Client: My target is dynein light chain from Digenea: MDRSYGRALRSMNDRVNTCIVKCVDMSEEMQQEAIAVSTTALQEYNIEKDIAKYIKKEFDKQYGPPWHCIVGRNYGSYVTHEVNHFIYFYSGQTAILLFRSG

My starting design is a 75-residue minibinder: ERRLLEIGPANGTIRLRDEDEEWPVTYRVNFRLSSGTPLTAYAARNPSGTRLAVIVDEDNEVVYDRVFDPDEELQ

A model of the two together, with the target as the first chain:
Amino acid sequence: MDRSYGRALRSMNDRVNTCIVKCVDMSEEMQQEAIAVSTTALQEYNIEKDIAKYIKKEFDKQYGPPWHCIVGRNYGSYVTHEVNHFIYFYSGQTAILLFRSG
Amino acid sequence: ERRLLEIGPANGTIRLRDEDEEWPVTYRVNFRLSSGTPLTAYAARNPSGTRLAVIVDEDNEVVYDRVFDPDEELQ
């Protein structure tokens, strides 16, 4: 086994993060979907806009438009959302806001 | 009937119990549902570009799995 995981700690990411749900109005099944889709997006894309686009498009497809997604660090937000269609969580230092409103 | 997730050495691969394919893990996240239930999500990708997301509980029982189509812009 390569010992690079110990040395790679200095590379900042061994692909293991903790997600912390900060605010949620969403079924637990949909929370699972949000985490799964977001985990896939974070692996596939490095640019916050592309991550947000992926998540929004998957939720539009799965649950019907219009979903909105914001991905970034150190931002404030204030939005109106449909009941049971809102989640705000961190994956590491990245904040992800996902909600349906239209 | 519950499915167990088989996790390869150093968490580098995953395989759903009843399937032949081993999937290289690309990302792993620990999280809790609003109920407080602790879960782990794995994102994996095979060489053909198909993506798999699996969520397991503390006993590695699968509570969610989904295969995602290749990226739409692959054309």
């Amino acid at each position: 086994m390569d010992r690079s995981y110990g040395r790679a700690l200095r590379s900042m990411n061994d692909r293991v993060n903790t997600c912390i749900v900060k605010c949620v109005d969403m079924s637990e099944e949909m929370q699972q979907e949000a985490i799964a889709v977001s985990t896939t997006a974070l692996q596939e894309y490095n640019i916050e806009k592309d991550i947000a686009k992926y998540i929004k498009k998957e939720f539009d497809k799965q649950y019907g438009p219009p979903w909105h997604c914001i991905v970034g660090r150190n931002y404030g937000s204030y939005v109106t959302h449909e009941v049971n269609h809102f989640i705000y969580f961190y994956s590491g230092q990245t904040a992800i806001l996902l909600f349906r409103s239209g | 009937e519950r499915r167990l997730l088989e996790i390869g050495p150093a968490n580098g691969t995953i395989r759903l119990r009843d399937e032949d394919e081993e999937w290289p893990v690309t990302y792993r996240v620990n999280f809790r549902l609003s109920s407080g239930t602790p879960l782990t999500a794995y994102a994996a990708r095979n060489p053909s570009g198909t993506r798999l997301a699996v969520i397991v509980d503390e006993d590695n029982e699968v509570v969610y799995d989904r295969v995602f189509d290749p990226d739409e812009e692959l054309q």

How does it sit?

Consultant: The structures, and every verdict on whether an edit helps binding, are computed rather than measured. The binder's third strand pairs backbone to backbone with target N17 and C19, while its sheet lies across the target helix running from E28 to E44. Binder S34 and S35 hydrogen-bond to target E28, and binder R66 forms salt bridges with target E33 and E58.

Client: What does the first round, R45→L + R51→S, do?

Consultant: It ranks far lower. Binder R45 had a salt bridge to target E44, and binder R51 touched E44 and hydrogen-bonded to target Y54. The variant cannot be placed reliably, perhaps because those polar links are gone.

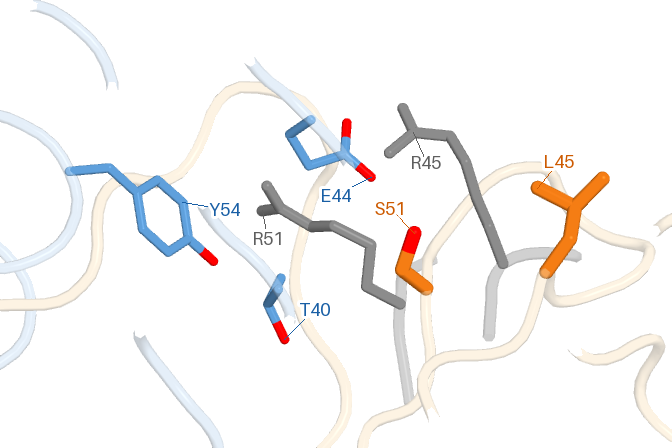
R45→L + R51→S laid onto the earlier pose, with old side chains gray, new ones orange, and target T40, E44 and Y54 blue. Only one of the repeated predictions is pictured each time, with dashes for its possible hydrogen bonds; only those that persist from model to model count as bonds in the text.

Client: And L39→F?

Consultant: Far lower too. The leucine only grazed target Q32, and with phenylalanine no dependable binding arrangement emerges. The ring may be too bulky, but so faint a contact explains little.

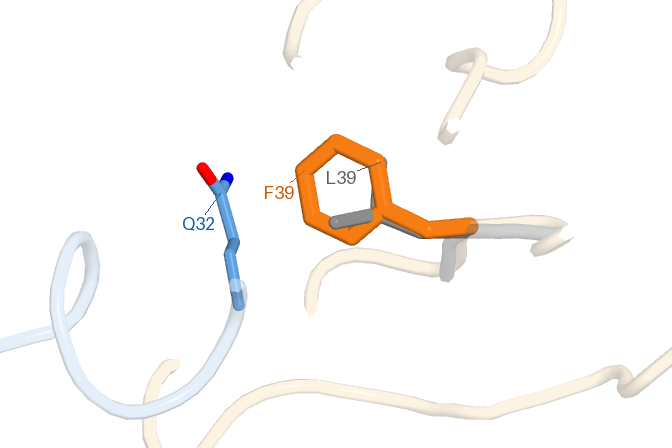
L39→F beside target Q32.

Client: What about Y27→H + V29→G?

Consultant: That ranks much lower. Binder Y27 hydrogen-bonded to target N17 and lay against T39, L42 and Q43, while binder V29 touched target C19 and T39. Placement becomes uncertain. Both edits remove nonpolar surface, and glycine may also loosen the strand.

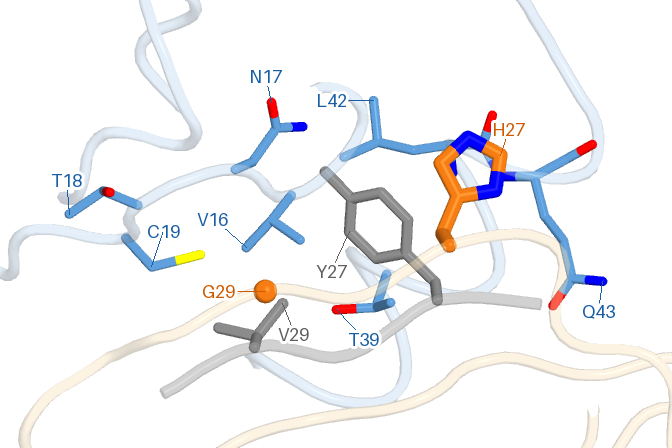
Y27→H + V29→G among target N17, C19, T39, L42 and Q43.

Client: How does L33→F + R45→K fare?

Consultant: It falls far below the running best. Binder L33 rested on target E28, and binder R45 paired with target E44. Lysine keeps the charge and phenylalanine adds bulk, but without a trustworthy model of the complex, neither can be singled out.

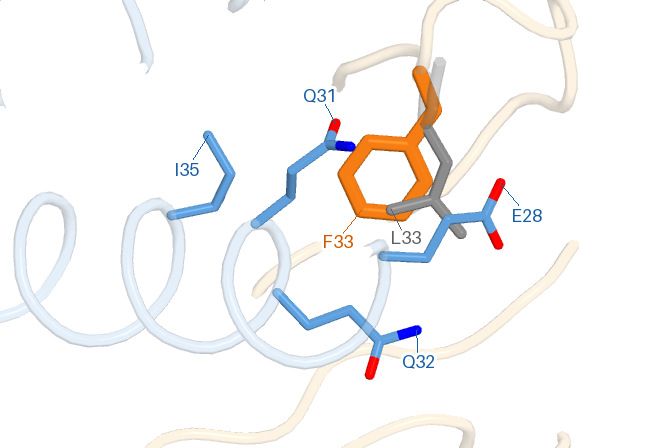
L33→F near target E28, Q31, Q32 and I35.

Client: And R51→H alone?

Consultant: It ranks about level, so the starting design remains the running best. Histidine keeps the contact with target E44, trades the hydrogen bond to target Y54 for one to E44, and touches target T40. Binder E73 also gains a salt bridge to target K53. The exchanges may simply balance.

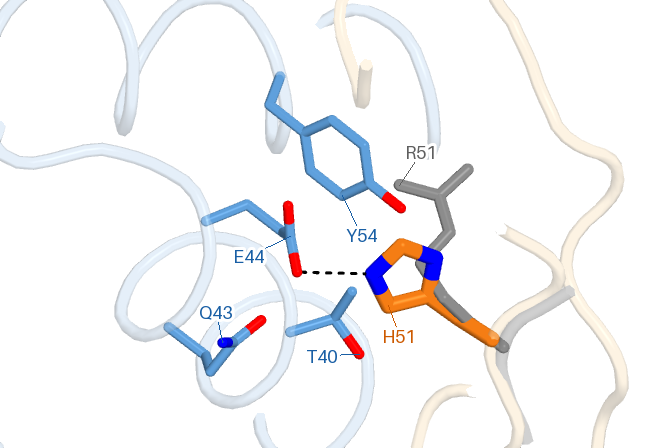
R51→H with target T40, Q43, E44 and Y54.

Client: What comes of L33→N + I55→F?

Consultant: A far lower rank. Binder L33 and I55 leaned on target E28 and Q32 respectively, and the variant has no convincing position on the target. Added polarity at one site or added bulk at the other could spoil the fit.

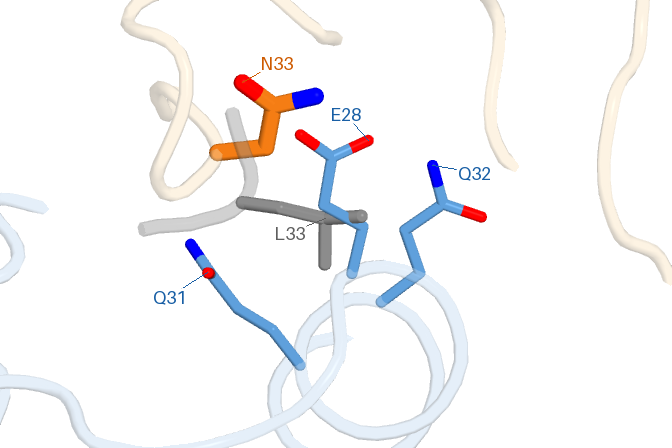
L33→N near target E28, Q31 and Q32.

Client: And L33→H + E72→H?

Consultant: Again much lower, with the docking unresolved. Binder E72 only brushed target K61, so losing the leucine against target E28 seems the likelier cause, though this round cannot separate them.

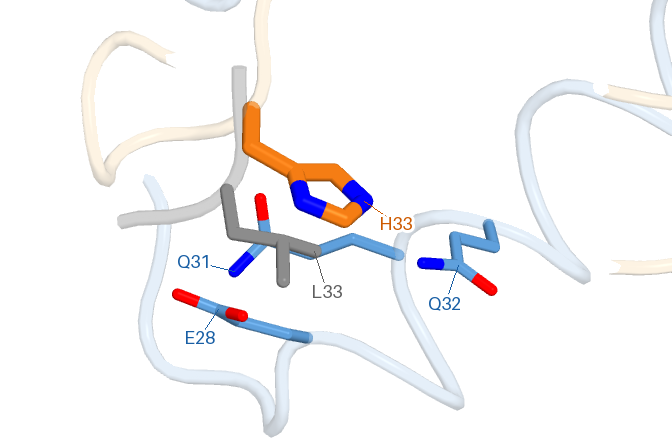
L33→H beside target E28, Q31 and Q32.

Client: How about F31→S + L33→I?

Consultant: This pair ranks far lower. Binder F31 lay against target C19 and I35, spanning strand and helix, and serine offers little to such a hydrophobic patch. Isoleucine also changes the shape facing target E28. Either could explain why no reliable complex is predicted.

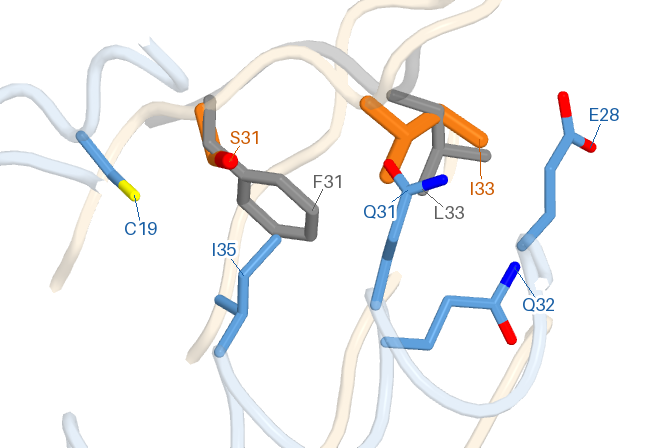
F31→S + L33→I with target C19, E28, Q31, Q32 and I35.

Client: What happens with A43→G?

Consultant: It ranks higher and becomes the running best. Alanine touched target T39; glycine makes no lasting contact, but binder F68 now reaches target T40. Removing the methyl group may let the sheet settle closer to the helix.

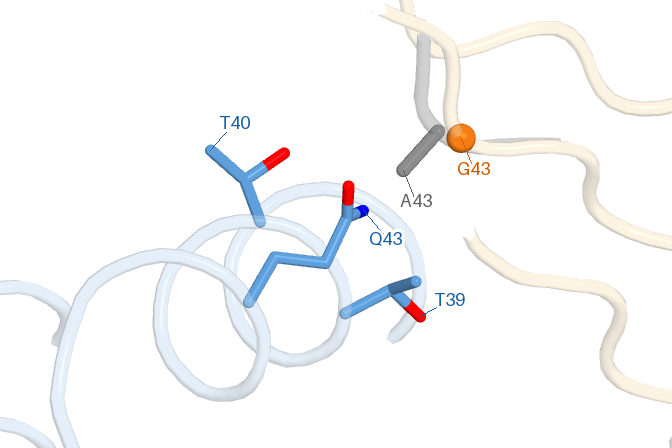
A43→G opposite target T39, T40 and Q43.

Client: From there, R28→Q + F31→V?

Consultant: Much lower. Glutamine keeps the backbone bond to target N17 and touches V16, and valine still meets target C19 and I35. Other contacts appear, but binder S34 and S35 lose hydrogen bonds to target E28. The strand may shift at that loop's expense, though neither edit is isolated.

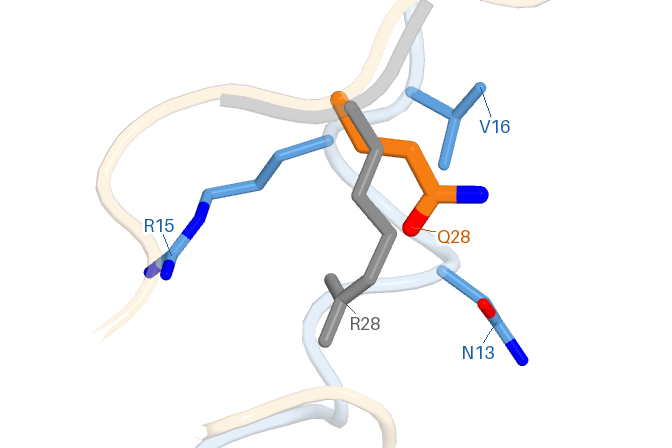
R28→Q near target N13, R15 and V16.

Client: And R28→L + E73→L?

Consultant: The design ranks higher, and both edits are carried forward. Binder L28 preserves the backbone bond to target N17 and rests against V16. Binder E73 scarcely reached target Y45, whereas L73 nestles against target E44 and Y54. Both add nonpolar contact, and removing an acid near target E44 may help, so the credit cannot be divided.

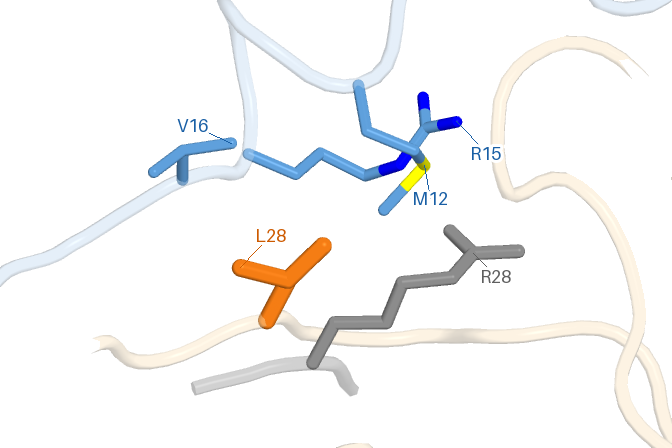
R28→L beside target M12, R15 and V16.

Client: What does A41→L + V63→T give?

Consultant: A higher rank, making this the running best. Binder A41 had no consistent contact, but leucine reaches target I35, A36 and T39, apparently filling a gap over the helix. Binder V63 skimmed target Q32, and the similarly sized threonine brings a hydroxyl and hydrogen-bonds to it. Either or both may account for the gain.

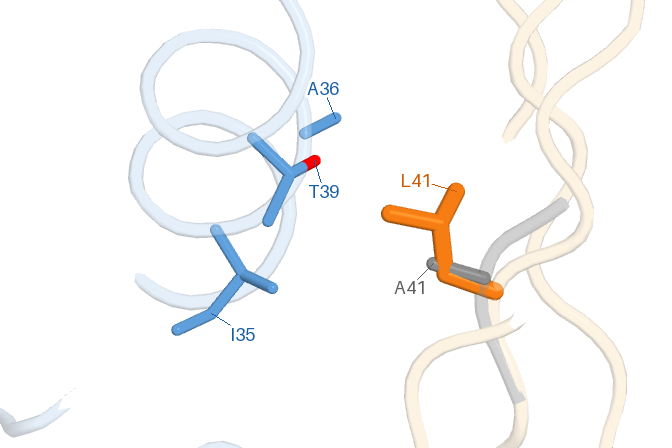
A41→L facing target I35, A36 and T39.

Client: How does Y27→E + R32→S compare?

Consultant: It ranks about the same and is not kept. Binder Y27 lay against target T39 and Q43; glutamate gives up the former but hydrogen-bonds to the latter, which may compensate. Binder position 32 is marginal, with either side chain just grazing target V21.

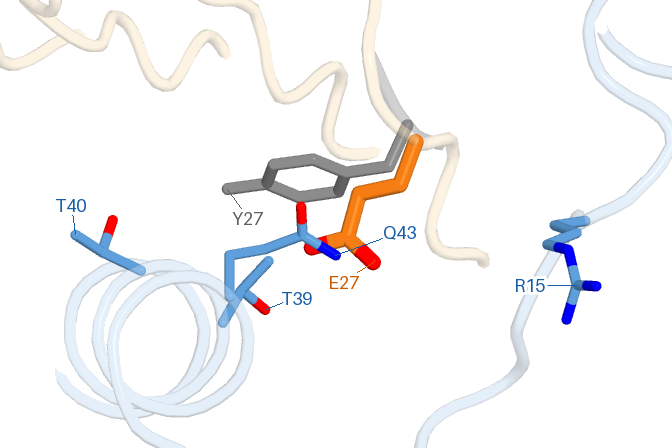
Y27→E with target R15, T39, T40 and Q43.

Client: And L33→F + R51→F?

Consultant: That ranks lower. Binder F33 adds target Q32 to leucine's contacts with E28 and Q31, but neighbouring binder S34 loses hydrogen bonds to target E28 and Q31. Binder F51 still touches target E44 but cannot form arginine's salt bridge. The added ring contact seems not to repay the polar losses.

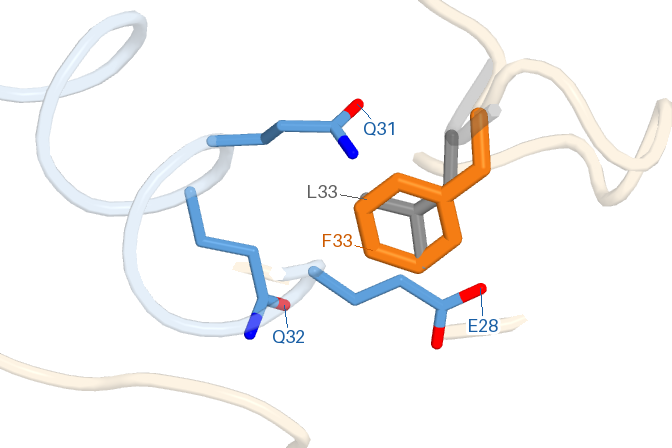
L33→F alongside target E28, Q31 and Q32.

Client: What about F31→L + R45→K?

Consultant: The rank is essentially unchanged, and the running best stands. Binder L31 keeps target I35 but loses C19, suggesting leucine supplies enough hydrophobic bulk. Binder R45 has no stable contact by this stage, and lysine only brushes target E44.

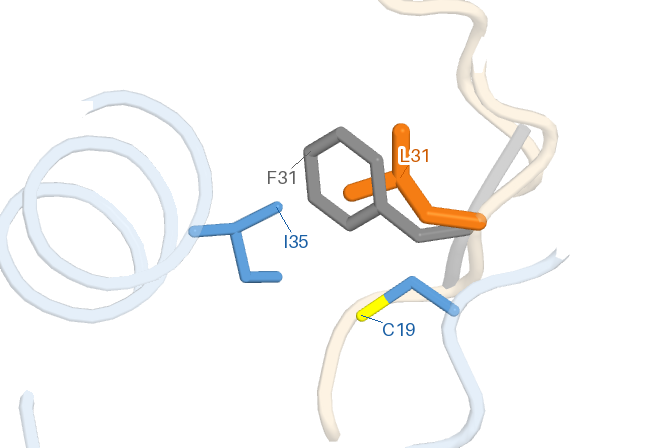
F31→L beside target C19 and I35.

Client: And L41→V + R66→E?

Consultant: It comes out lower. Valine hardly reaches target I35 and T39, where leucine sat snugly. At binder position 66, salt bridges to target E33 and E58 give way to an acid close to those same acids. Lost packing and charge repulsion probably both contribute.

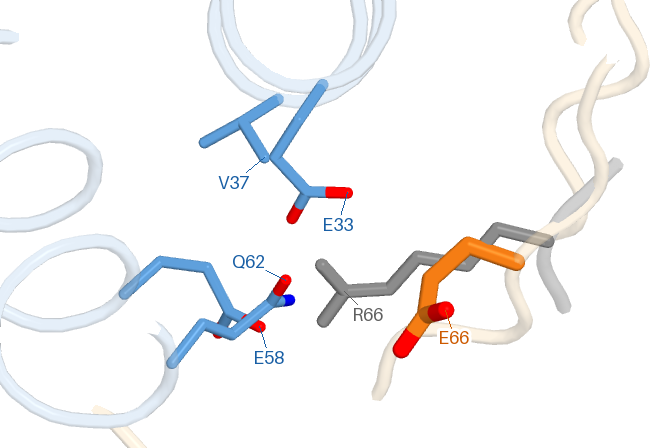
R66→E among target E33, V37, E58 and Q62.

Client: What does L33→F do by itself?

Consultant: It ranks far lower. Leucine fitted against target E28 and Q31, and with the ring the binder cannot be positioned with confidence. Phenylalanine appears to suit this spot poorly, though the contacts do not explain why the drop is milder alongside R51→F.

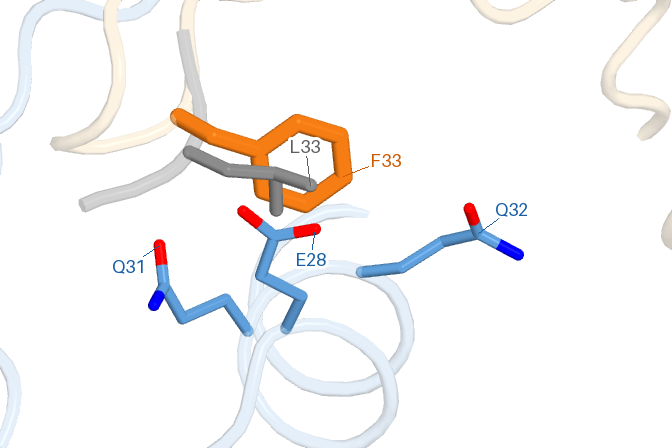
L33→F with target E28, Q31 and Q32.

Client: And N30→G?

Consultant: Far lower as well. Binder N30 made backbone hydrogen bonds with target N17 and C19, and glycine retains only the C19 link. Contacts shift elsewhere too, with binder L41 leaving target T39. Glycine's flexibility plausibly unsettles the strand pairing, so a side chain can matter even where the backbone does the bonding.

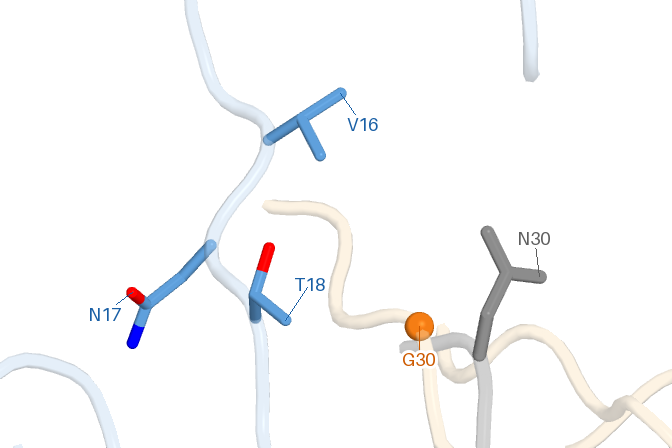
N30→G opposite target V16, N17 and T18.

Client: Which design is best overall?

Consultant: The one carrying A43→G + R28→L + E73→L + A41→L + V63→T. It ranks far higher than the start, and its interface is predicted with confidence: ERRLLEIGPANGTIRLRDEDEEWPVTYLVNFRLSSGTPLTLYGARNPSGTRLAVIVDEDNEVTYDRVFDPDELLQ

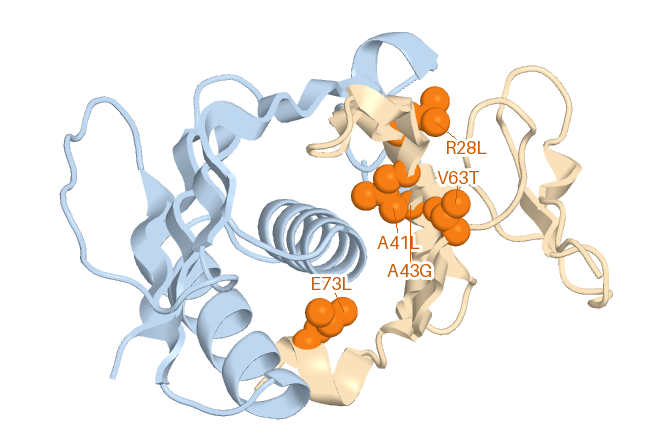
The final complex, with the target pale blue, the binder pale orange, and side chains that differ from the start as orange spheres.

Client: So what does this target want from a binder?

Consultant: The predictions favor a firm strand at binder positions 28 to 30, paired with target R15, N17 and C19, and a sheet fitted closely over the target helix. That means phenylalanine or leucine at binder 31 against target I35, leucine's reach at binder 41, and glycine at binder 43. Leucines at binder 28 and 73 extend the nonpolar contact to target V16 and Y54, although they, like binder L41 and T63, are supported only as a pair.

Around that core, they favor leucine at binder 33, serines at 34 and 35 bonding to target E28, hydroxyls at binder 63 and 64 for target Q32 and E33, and arginine at binder 66 between target E33 and E58. Arginine or histidine at binder 51 suits target E44. They disfavor glycine in the pairing strand and phenylalanine at binder 33 or 39. On the weaker evidence of paired edits, they also disfavor small side chains at binder 31 or 41 and an acid at binder 66.